Substitutions in a minibinder against a Chryseobacterium DUF2141 protein

The target is a DUF2141 domain-containing protein from Chryseobacterium, possibly a single domain of it. All structures and binding changes described here are computational predictions, not observations.

Target sequence: MKQLIFLCILIFNFSHSQQKKHVSISFTTSEAKKGTLYIAVYDNSEKFLQTAVARFKTNYNGSKKRFVIKDLEEGKSISVSAYLDENADGKLDKNFLGIPLEPYGFSQNARGSFGPPKFEEASFTVKANNSLTINLK

Starting design: DDISDEDFKEFMDFMIEVYIEQMKENGEKGIDEGVEMLNKMKESQDFKKLAKKDYDRYMELKNAGKLDKEAAEELLFSFRKKVQEFLAPNM

Folding the sequences together gives this model.
């Protein structure tokens, strides 16, 4: 009796941890801008900024854009990167040294000293009703 | 083997001037962004180690009185690779 009840409690708790959730992100720029917002989701430090698990694009017009990423596994650590393609060439424009010329940003508003942050600095755990802001600079 | 911070700063200031001159001549964008980053990299011991070969070449040319425009351009392209490597893979 006790062992059967304990097993049912464990199965019930395990099932609840695997629900799919969504994350609401507000993208901001300091000035009104227009272009295509490219969004990438990563779930692995080794593949960060190399192999995304999901990619999206959406229209950006103004200083703020809300976007919802759906079908994320609750409890997973992920990071999000984004850039604003202002000239519609589908690329992040860069200068001679490889430095981005278009606004970009990361979840947690993480920034590295000399480039992108580490995955862990930008990561967050997927929970019910996640809401965050990414400032594009 | 070890470059003093002062000597490395002198080299970086030279490379920044060559960068600016070449980018303006070629009509390239993002010069100010590049200068800002290069000034931050002056203070990086990791970049100093990475760029040692380019520093040594600079000193060789300077001491021989052979640091002309063509040599400075060749240094810039070698230096560019080190900058990109330092900022990579995520740039």
């Amino acid at each position: 009796m006790k062992q059967l009840i304990f097993l049912c409690i464990l199965i019930f708790n395990f099932s609840h941890s695997q629900q799919k959730k969504h994350v609401s992100i507000s993208f901001t720029t300091s000035e009104a801008k227009k272009g295509t917002l490219y969004i990438a989701v990563y779930d692995n430090s080794e593949k960060f900024l190399q192999t995304a698990v999901a990619r999206f694009k959406t229209n950006y017009n103004g200083s703020k854009k809300r976007f919802v990423i759906k079908d994320l596994e609750e409890g997973k650590s992920i990071s999000v990167s984004a850039y604003l393609d202002e000239n519609a060439d589908g690329k992040l424009d860069k200068n001679f040294l490889g430095i981005p010329l278009e606004p970009y940003g990361f979840s947690q508003n993480a920034r590295g000293s000399f480039g992108p942050p580490k995955f862990e600095e930008a990561s967050f755990t997927v929970k019910a009703n996640n809401s965050l802001t990414i400032n594009l600079k | 083997d070890d470059i003093s911070d002062e000597d490395f700063k002198e080299f970086m200031d030279f490379m920044i001037e060559v960068y600016i001159e070449q980018m303006k001549e070629n009509g390239e964008k993002g010069i100010d962004e590049g200068v800002e980053m290069l000034n931050k990299m002056k203070e990086s011991q990791d970049f100093k180690k990475l760029a040692k070969k380019d520093y040594d070449r600079y000193m060789e040319l300077k001491n021989a009185g052979k640091l002309d425009k063509e040599a400075a351009e060749e240094l810039l392209f070698s230096f560019r690779k080190k900058v990109q490597e330092f900022l990579a893979p995520n740039m």

The 91-residue binder sits mainly against target loops. Its helices 1, 2 and 4 gather around the target's F96 and L97, while helices 2 and 4 also cover the target's F114. Each candidate modifies the working design, the best so far, and is compared with it.

1. Given Y to L at position 19 and V to Y at position 83, the model expects greatly diminished binding. Binder Y19 (helix 1) lies against target F96 and L97, and binder V83 (helix 4) against L97. The variant has no reliable pose. Shrinking one side chain and enlarging the other may spoil the fit around L97, but their effects cannot be separated.

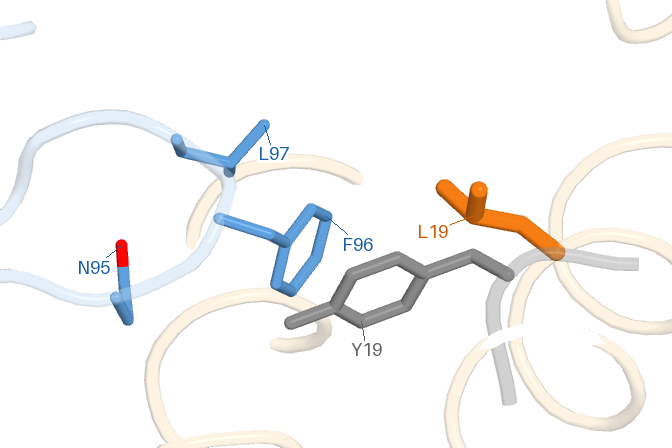
Y to L at position 19 near target N95, F96 and L97, with the old side chain gray, the new one orange and target residues blue. Only one of the repeated predictions is pictured each time, with dashes for its possible hydrogen bonds; the text goes by what most predictions agree on, which may be fewer bonds.

2. With L to V at position 38 and F to Y at position 86, predicted binding worsens sharply. Binder L38 (helix 2) contacts target L97, and binder F86 (helix 4) contacts target F114. The model cannot place this variant confidently. Valine's shorter reach or tyrosine's added hydroxyl could each disturb nonpolar packing.

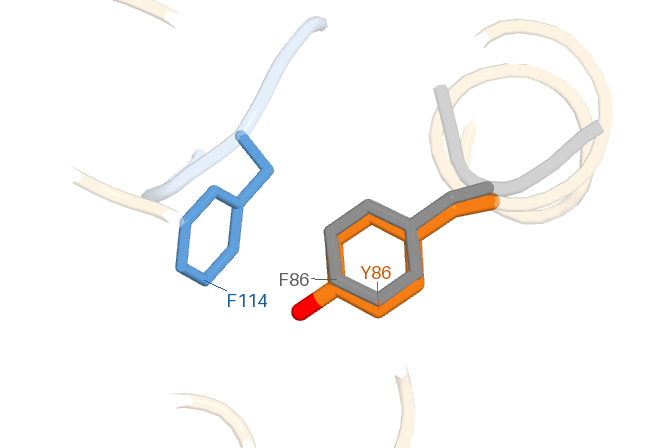
F to Y at position 86, overlaid on the earlier pose, with target F114.

3. P to Y at position 89 is a predicted gain for binding. In the binder's C-terminal loop, P89 makes no lasting target contact. Y89 packs against target I99, P100, Y104, G115 and P116, and forms hydrogen bonds to Y104 and, through backbone, to K94. Binder M91 shifts from target P116 to L92, Y104 and F106. The ring appears to anchor the tail on a largely nonpolar patch. This candidate becomes the working design.

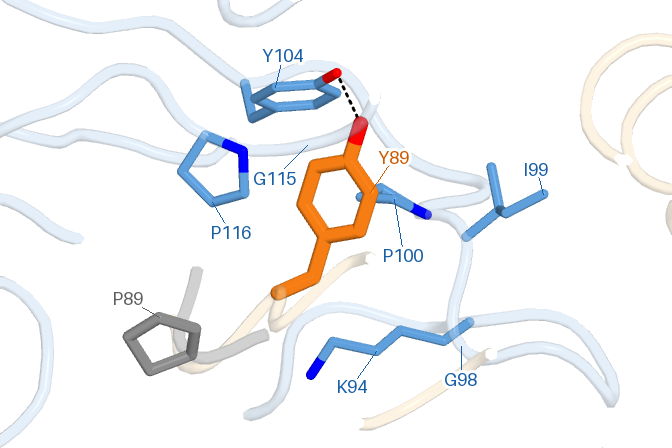
P to Y at position 89, shown in the new pose with target K94, I99, P100, Y104 and P116.

4. The variant with G to A at position 34 and L to I at position 38 is modelled as a worse binder than the working design. In helix 2, A34 only grazes target N95, L97 and I99, as glycine does, and I38 keeps the L97 contact. Binder R80 gains contact with L97, but binder G30 loses its backbone hydrogen bond to N95. That loss may explain the decline, though either substitution could cause it.

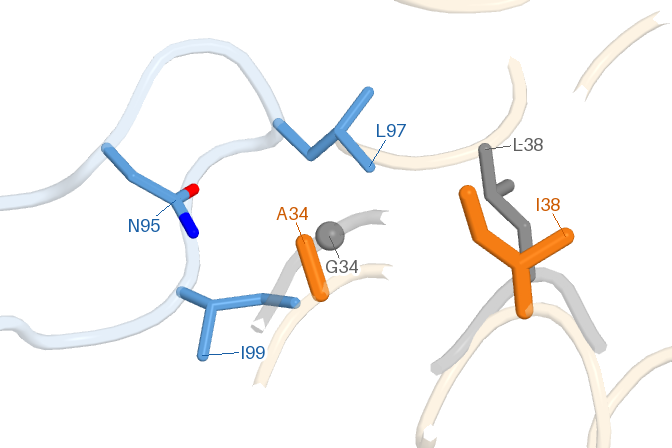
G to A at position 34 and L to I at position 38, with target N95, L97 and I99.

5. Versus the working design, the variant with S to Q at position 44 is predicted to be much the weaker binder. S44, in the loop after helix 2, rests against target F114. No dependable pose emerges with glutamine, whose longer polar side chain may not fit beside that ring.

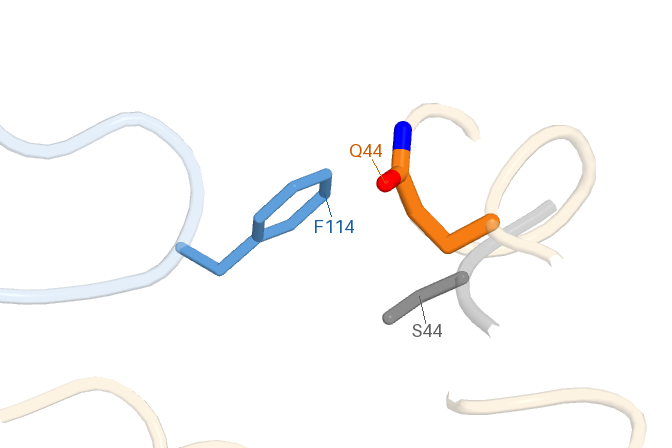
S to Q at position 44, with target F114.

6. Given Y to L at position 19 and Y to Q at position 89, the model expects far poorer binding. The binder gives up aromatic rings at two sites, one against target F96 and L97, the other against the P100 and Y104 patch. Its placement becomes uncertain, and either loss could be responsible.

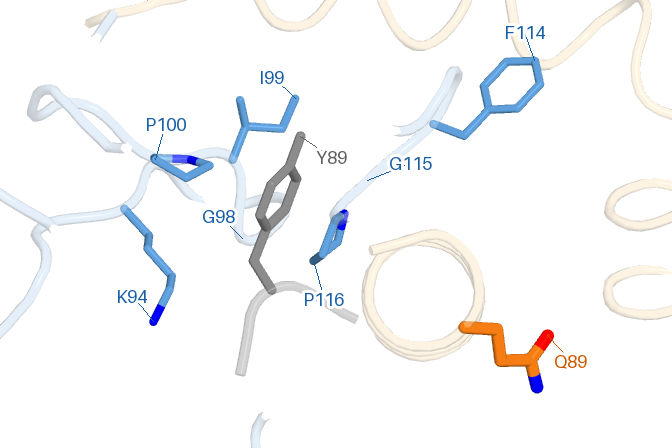
Y to Q at position 89, overlaid on the earlier pose, with target K94, I99, P100 and P116.

7. With R to Y at position 80, computed binding falls steeply. R80, in helix 4, both lies along target F96 and hydrogen-bonds to its backbone. The variant has no convincing pose. A rigid ring probably cannot reproduce arginine's combination of a flexible stalk and a hydrogen-donating tip.

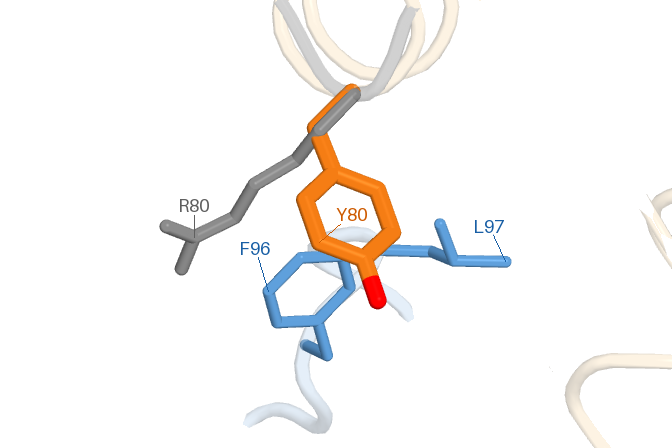
R to Y at position 80, overlaid on the earlier pose, with target F96 and L97.

8. M to K at position 91 is a large predicted loss for binding. The binder's terminal methionine lies on target L92, Y104 and F106, whereas the lysine variant cannot be placed reliably. The side chains are similar in length, so the likely problem is charge on a hydrophobic surface.

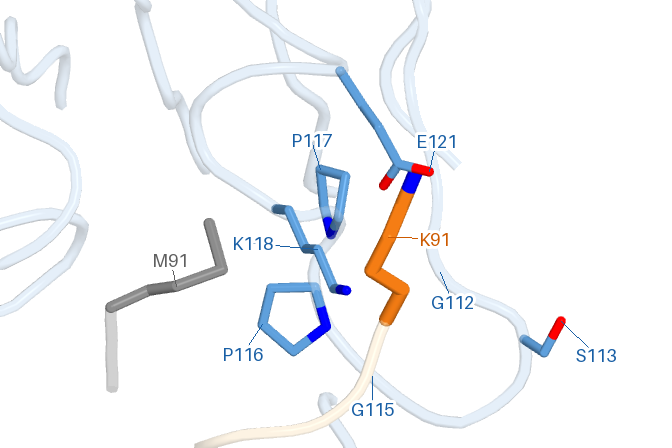
M to K at position 91, overlaid on the earlier pose, with target residues including P116, K118 and E121.

9. The variant with S to D at position 44 and Y to K at position 89 is modelled as a far worse binder. D44 still touches target F114, but K89 holds none of the tyrosine's contacts. Binder L87 leaves target I99, and binder M91 slips from L92 and Y104 back to P116. This suggests a released tail, although aspartate's charge may also contribute.

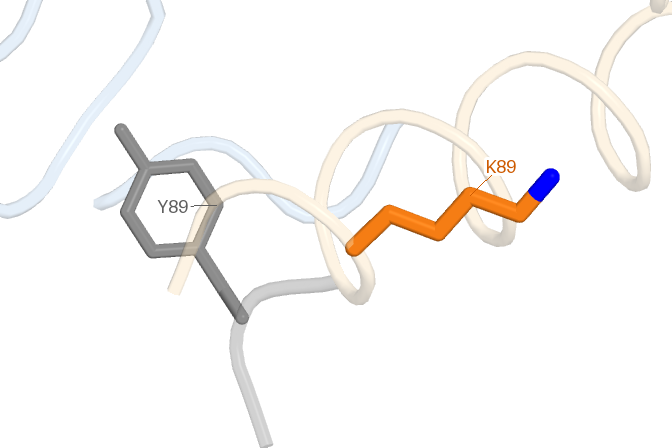
Y to K at position 89, shown in the new pose, with no target residue near enough to draw.

10. Versus the working design, the variant with M to Q at position 41 and Y to K at position 89 is expected to bind much more weakly. M41, in helix 2, supplies nonpolar contact with target F114. Making it polar while removing the tail's ring leaves no trustworthy pose, so its own contribution is unresolved.

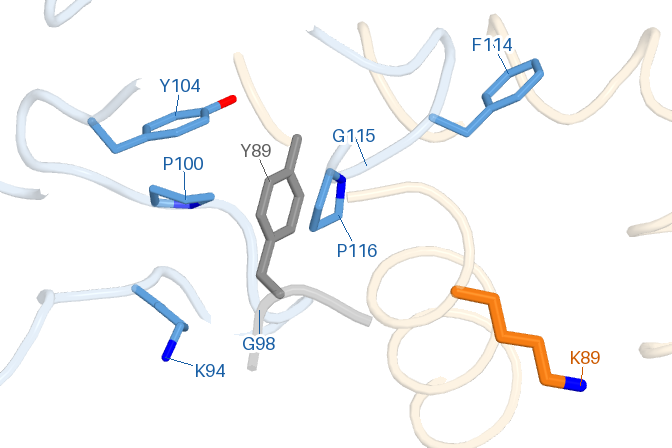
Y to K at position 89, overlaid on the earlier pose, with target K94, P100, Y104 and P116.

11. Given Y to T at position 89, the model expects greatly reduced binding. T89 makes no persistent target contact, and binder L87 and M91 lose the same contacts as in candidate 9. A new contact between binder E33 and target L101 does not compensate. This lone substitution supports the inference that the tyrosine holds the neighboring residues in place.

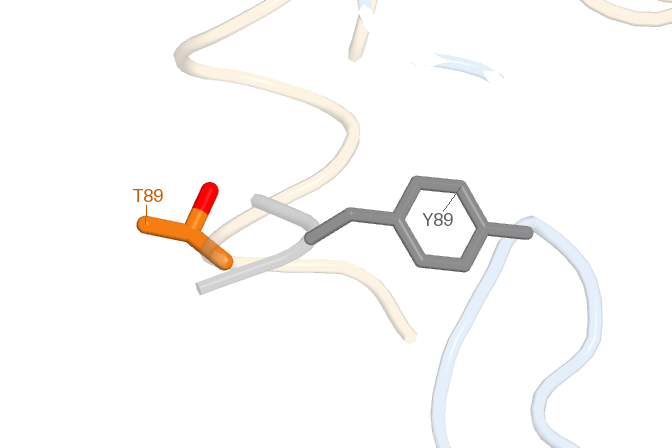
Y to T at position 89, shown in the new pose, with no target residue near enough to draw.

12. With M to I at position 23 and R to F at position 80, predicted binding worsens greatly. Binder M23 (helix 1) and R80 both contact target F96, and the variant has no well-defined pose. Phenylalanine cannot form arginine's side-chain hydrogen bond, consistent with candidate 7, but the branched isoleucine may also fit poorly.

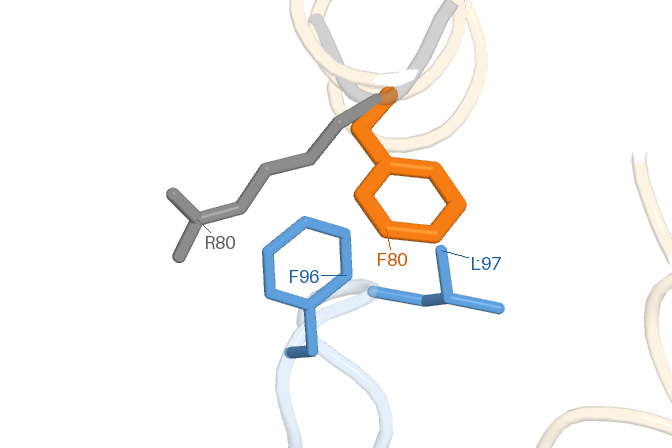
R to F at position 80, overlaid on the earlier pose, with target F96 and L97.

13. G to F at position 34 with L to F at position 87 is a large computed loss for binding. Binder G34 skirts target N95, L97 and I99, while binder L87 (helix 4) packs against I99 and F114. The model finds no secure placement, perhaps because one or both rings crowd the interface.

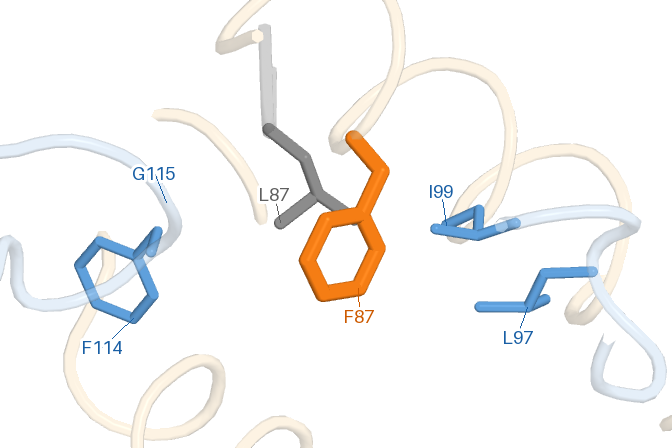
L to F at position 87, with target L97, I99, F114 and G115.

14. The variant with K to T at position 40 and L to H at position 87 is modelled as a much poorer binder. In helix 2, T40 still touches target F114 but loses lysine's hydrogen bond to the S113 backbone. H87 keeps F114 and trades I99 for G115. Binder M37 and M41 leave F114 and binder Y89 leaves I99, despite new contacts from binder K29 and M91 elsewhere. Either substitution may loosen the packing around F114.

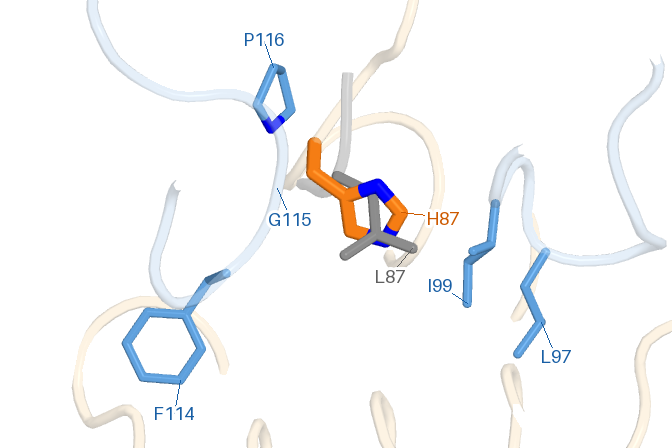
L to H at position 87, with target I99, F114 and G115.

15. Versus the working design, the variant with Y to W at position 19 and A to N at position 88 is predicted to be far weaker. Binder A88, in the tail, only brushes target P116. Tryptophan may be too bulky against target F96 and L97, but without a reliable pose the cause remains open.

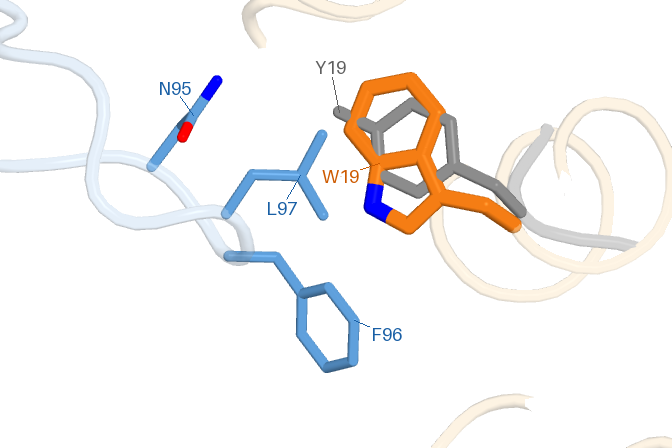
Y to W at position 19, overlaid on the earlier pose, with target N95, F96 and L97.

16. Given K to R at position 40 and M to F at position 91, the model expects improved binding. R40 preserves lysine's contacts with target S113 and F114. F91 keeps target L92, Y104 and F106, adds L49 and P116, and forms a backbone hydrogen bond to K94. The ring plausibly fills this hydrophobic patch more fully, but neither substitution is tested alone. Both enter the working design.

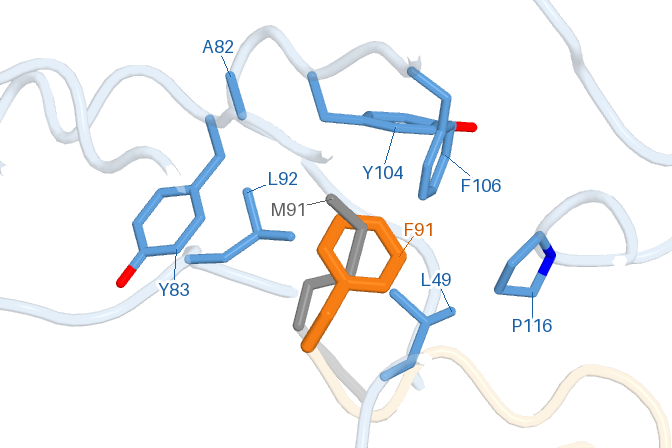
M to F at position 91, with target L49, L92, Y104, F106 and P116.

17. With L to V at position 87, predicted binding drops sharply. V87 retains target F114 but no longer reaches I99, and binder F91 loses its backbone hydrogen bond to K94. Together with the phenylalanine and histidine variants, this suggests that leucine's length and shape suit the space between I99 and F114.

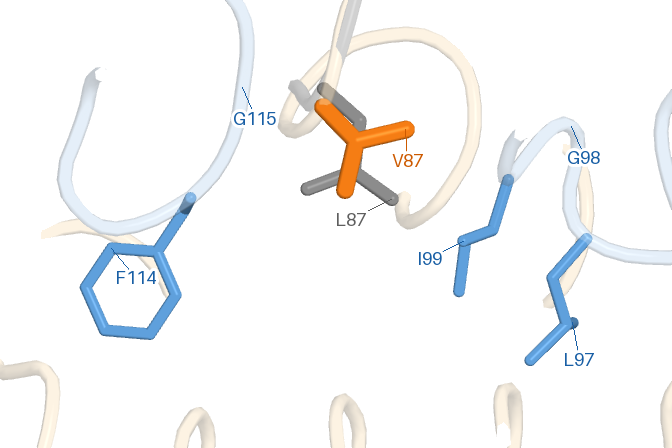
L to V at position 87, with target L97, I99 and F114.

Candidate 16 is the best design overall, with a confidently modelled interface and much better predicted binding than the start. It carries K to R at position 40, P to Y at position 89 and M to F at position 91.

Final design: DDISDEDFKEFMDFMIEVYIEQMKENGEKGIDEGVEMLNRMKESQDFKKLAKKDYDRYMELKNAGKLDKEAAEELLFSFRKKVQEFLAYNF

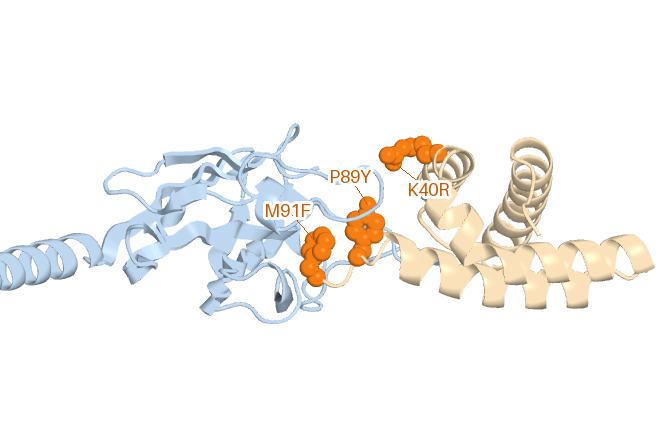
The final complex, with the target pale blue, the binder pale orange and side chains that differ from the start as orange spheres.

The predictions favor nonpolar cover over three target patches, supported by hydrogen bonds to backbone. Around target F96 and L97, they favor keeping binder Y19, M23, L38, L76, F77 and V83, with R80 and Q84 bonding to the F96 backbone and G30 to N95. Around target F114, they favor M37, M41, F86 and L87, a small serine at position 44, and lysine or arginine at position 40 to reach S113. In the tail, they favor tyrosine at position 89 against target I99, P100 and Y104, and a large hydrophobic residue at position 91 against L92 and F106.

Single substitutions argue against glutamine at binder position 44, tyrosine at 80, valine at 87, threonine at 89 and lysine at 91. Paired substitutions suggest, less firmly, avoiding added bulk at position 34 and resized side chains around target F96 and L97.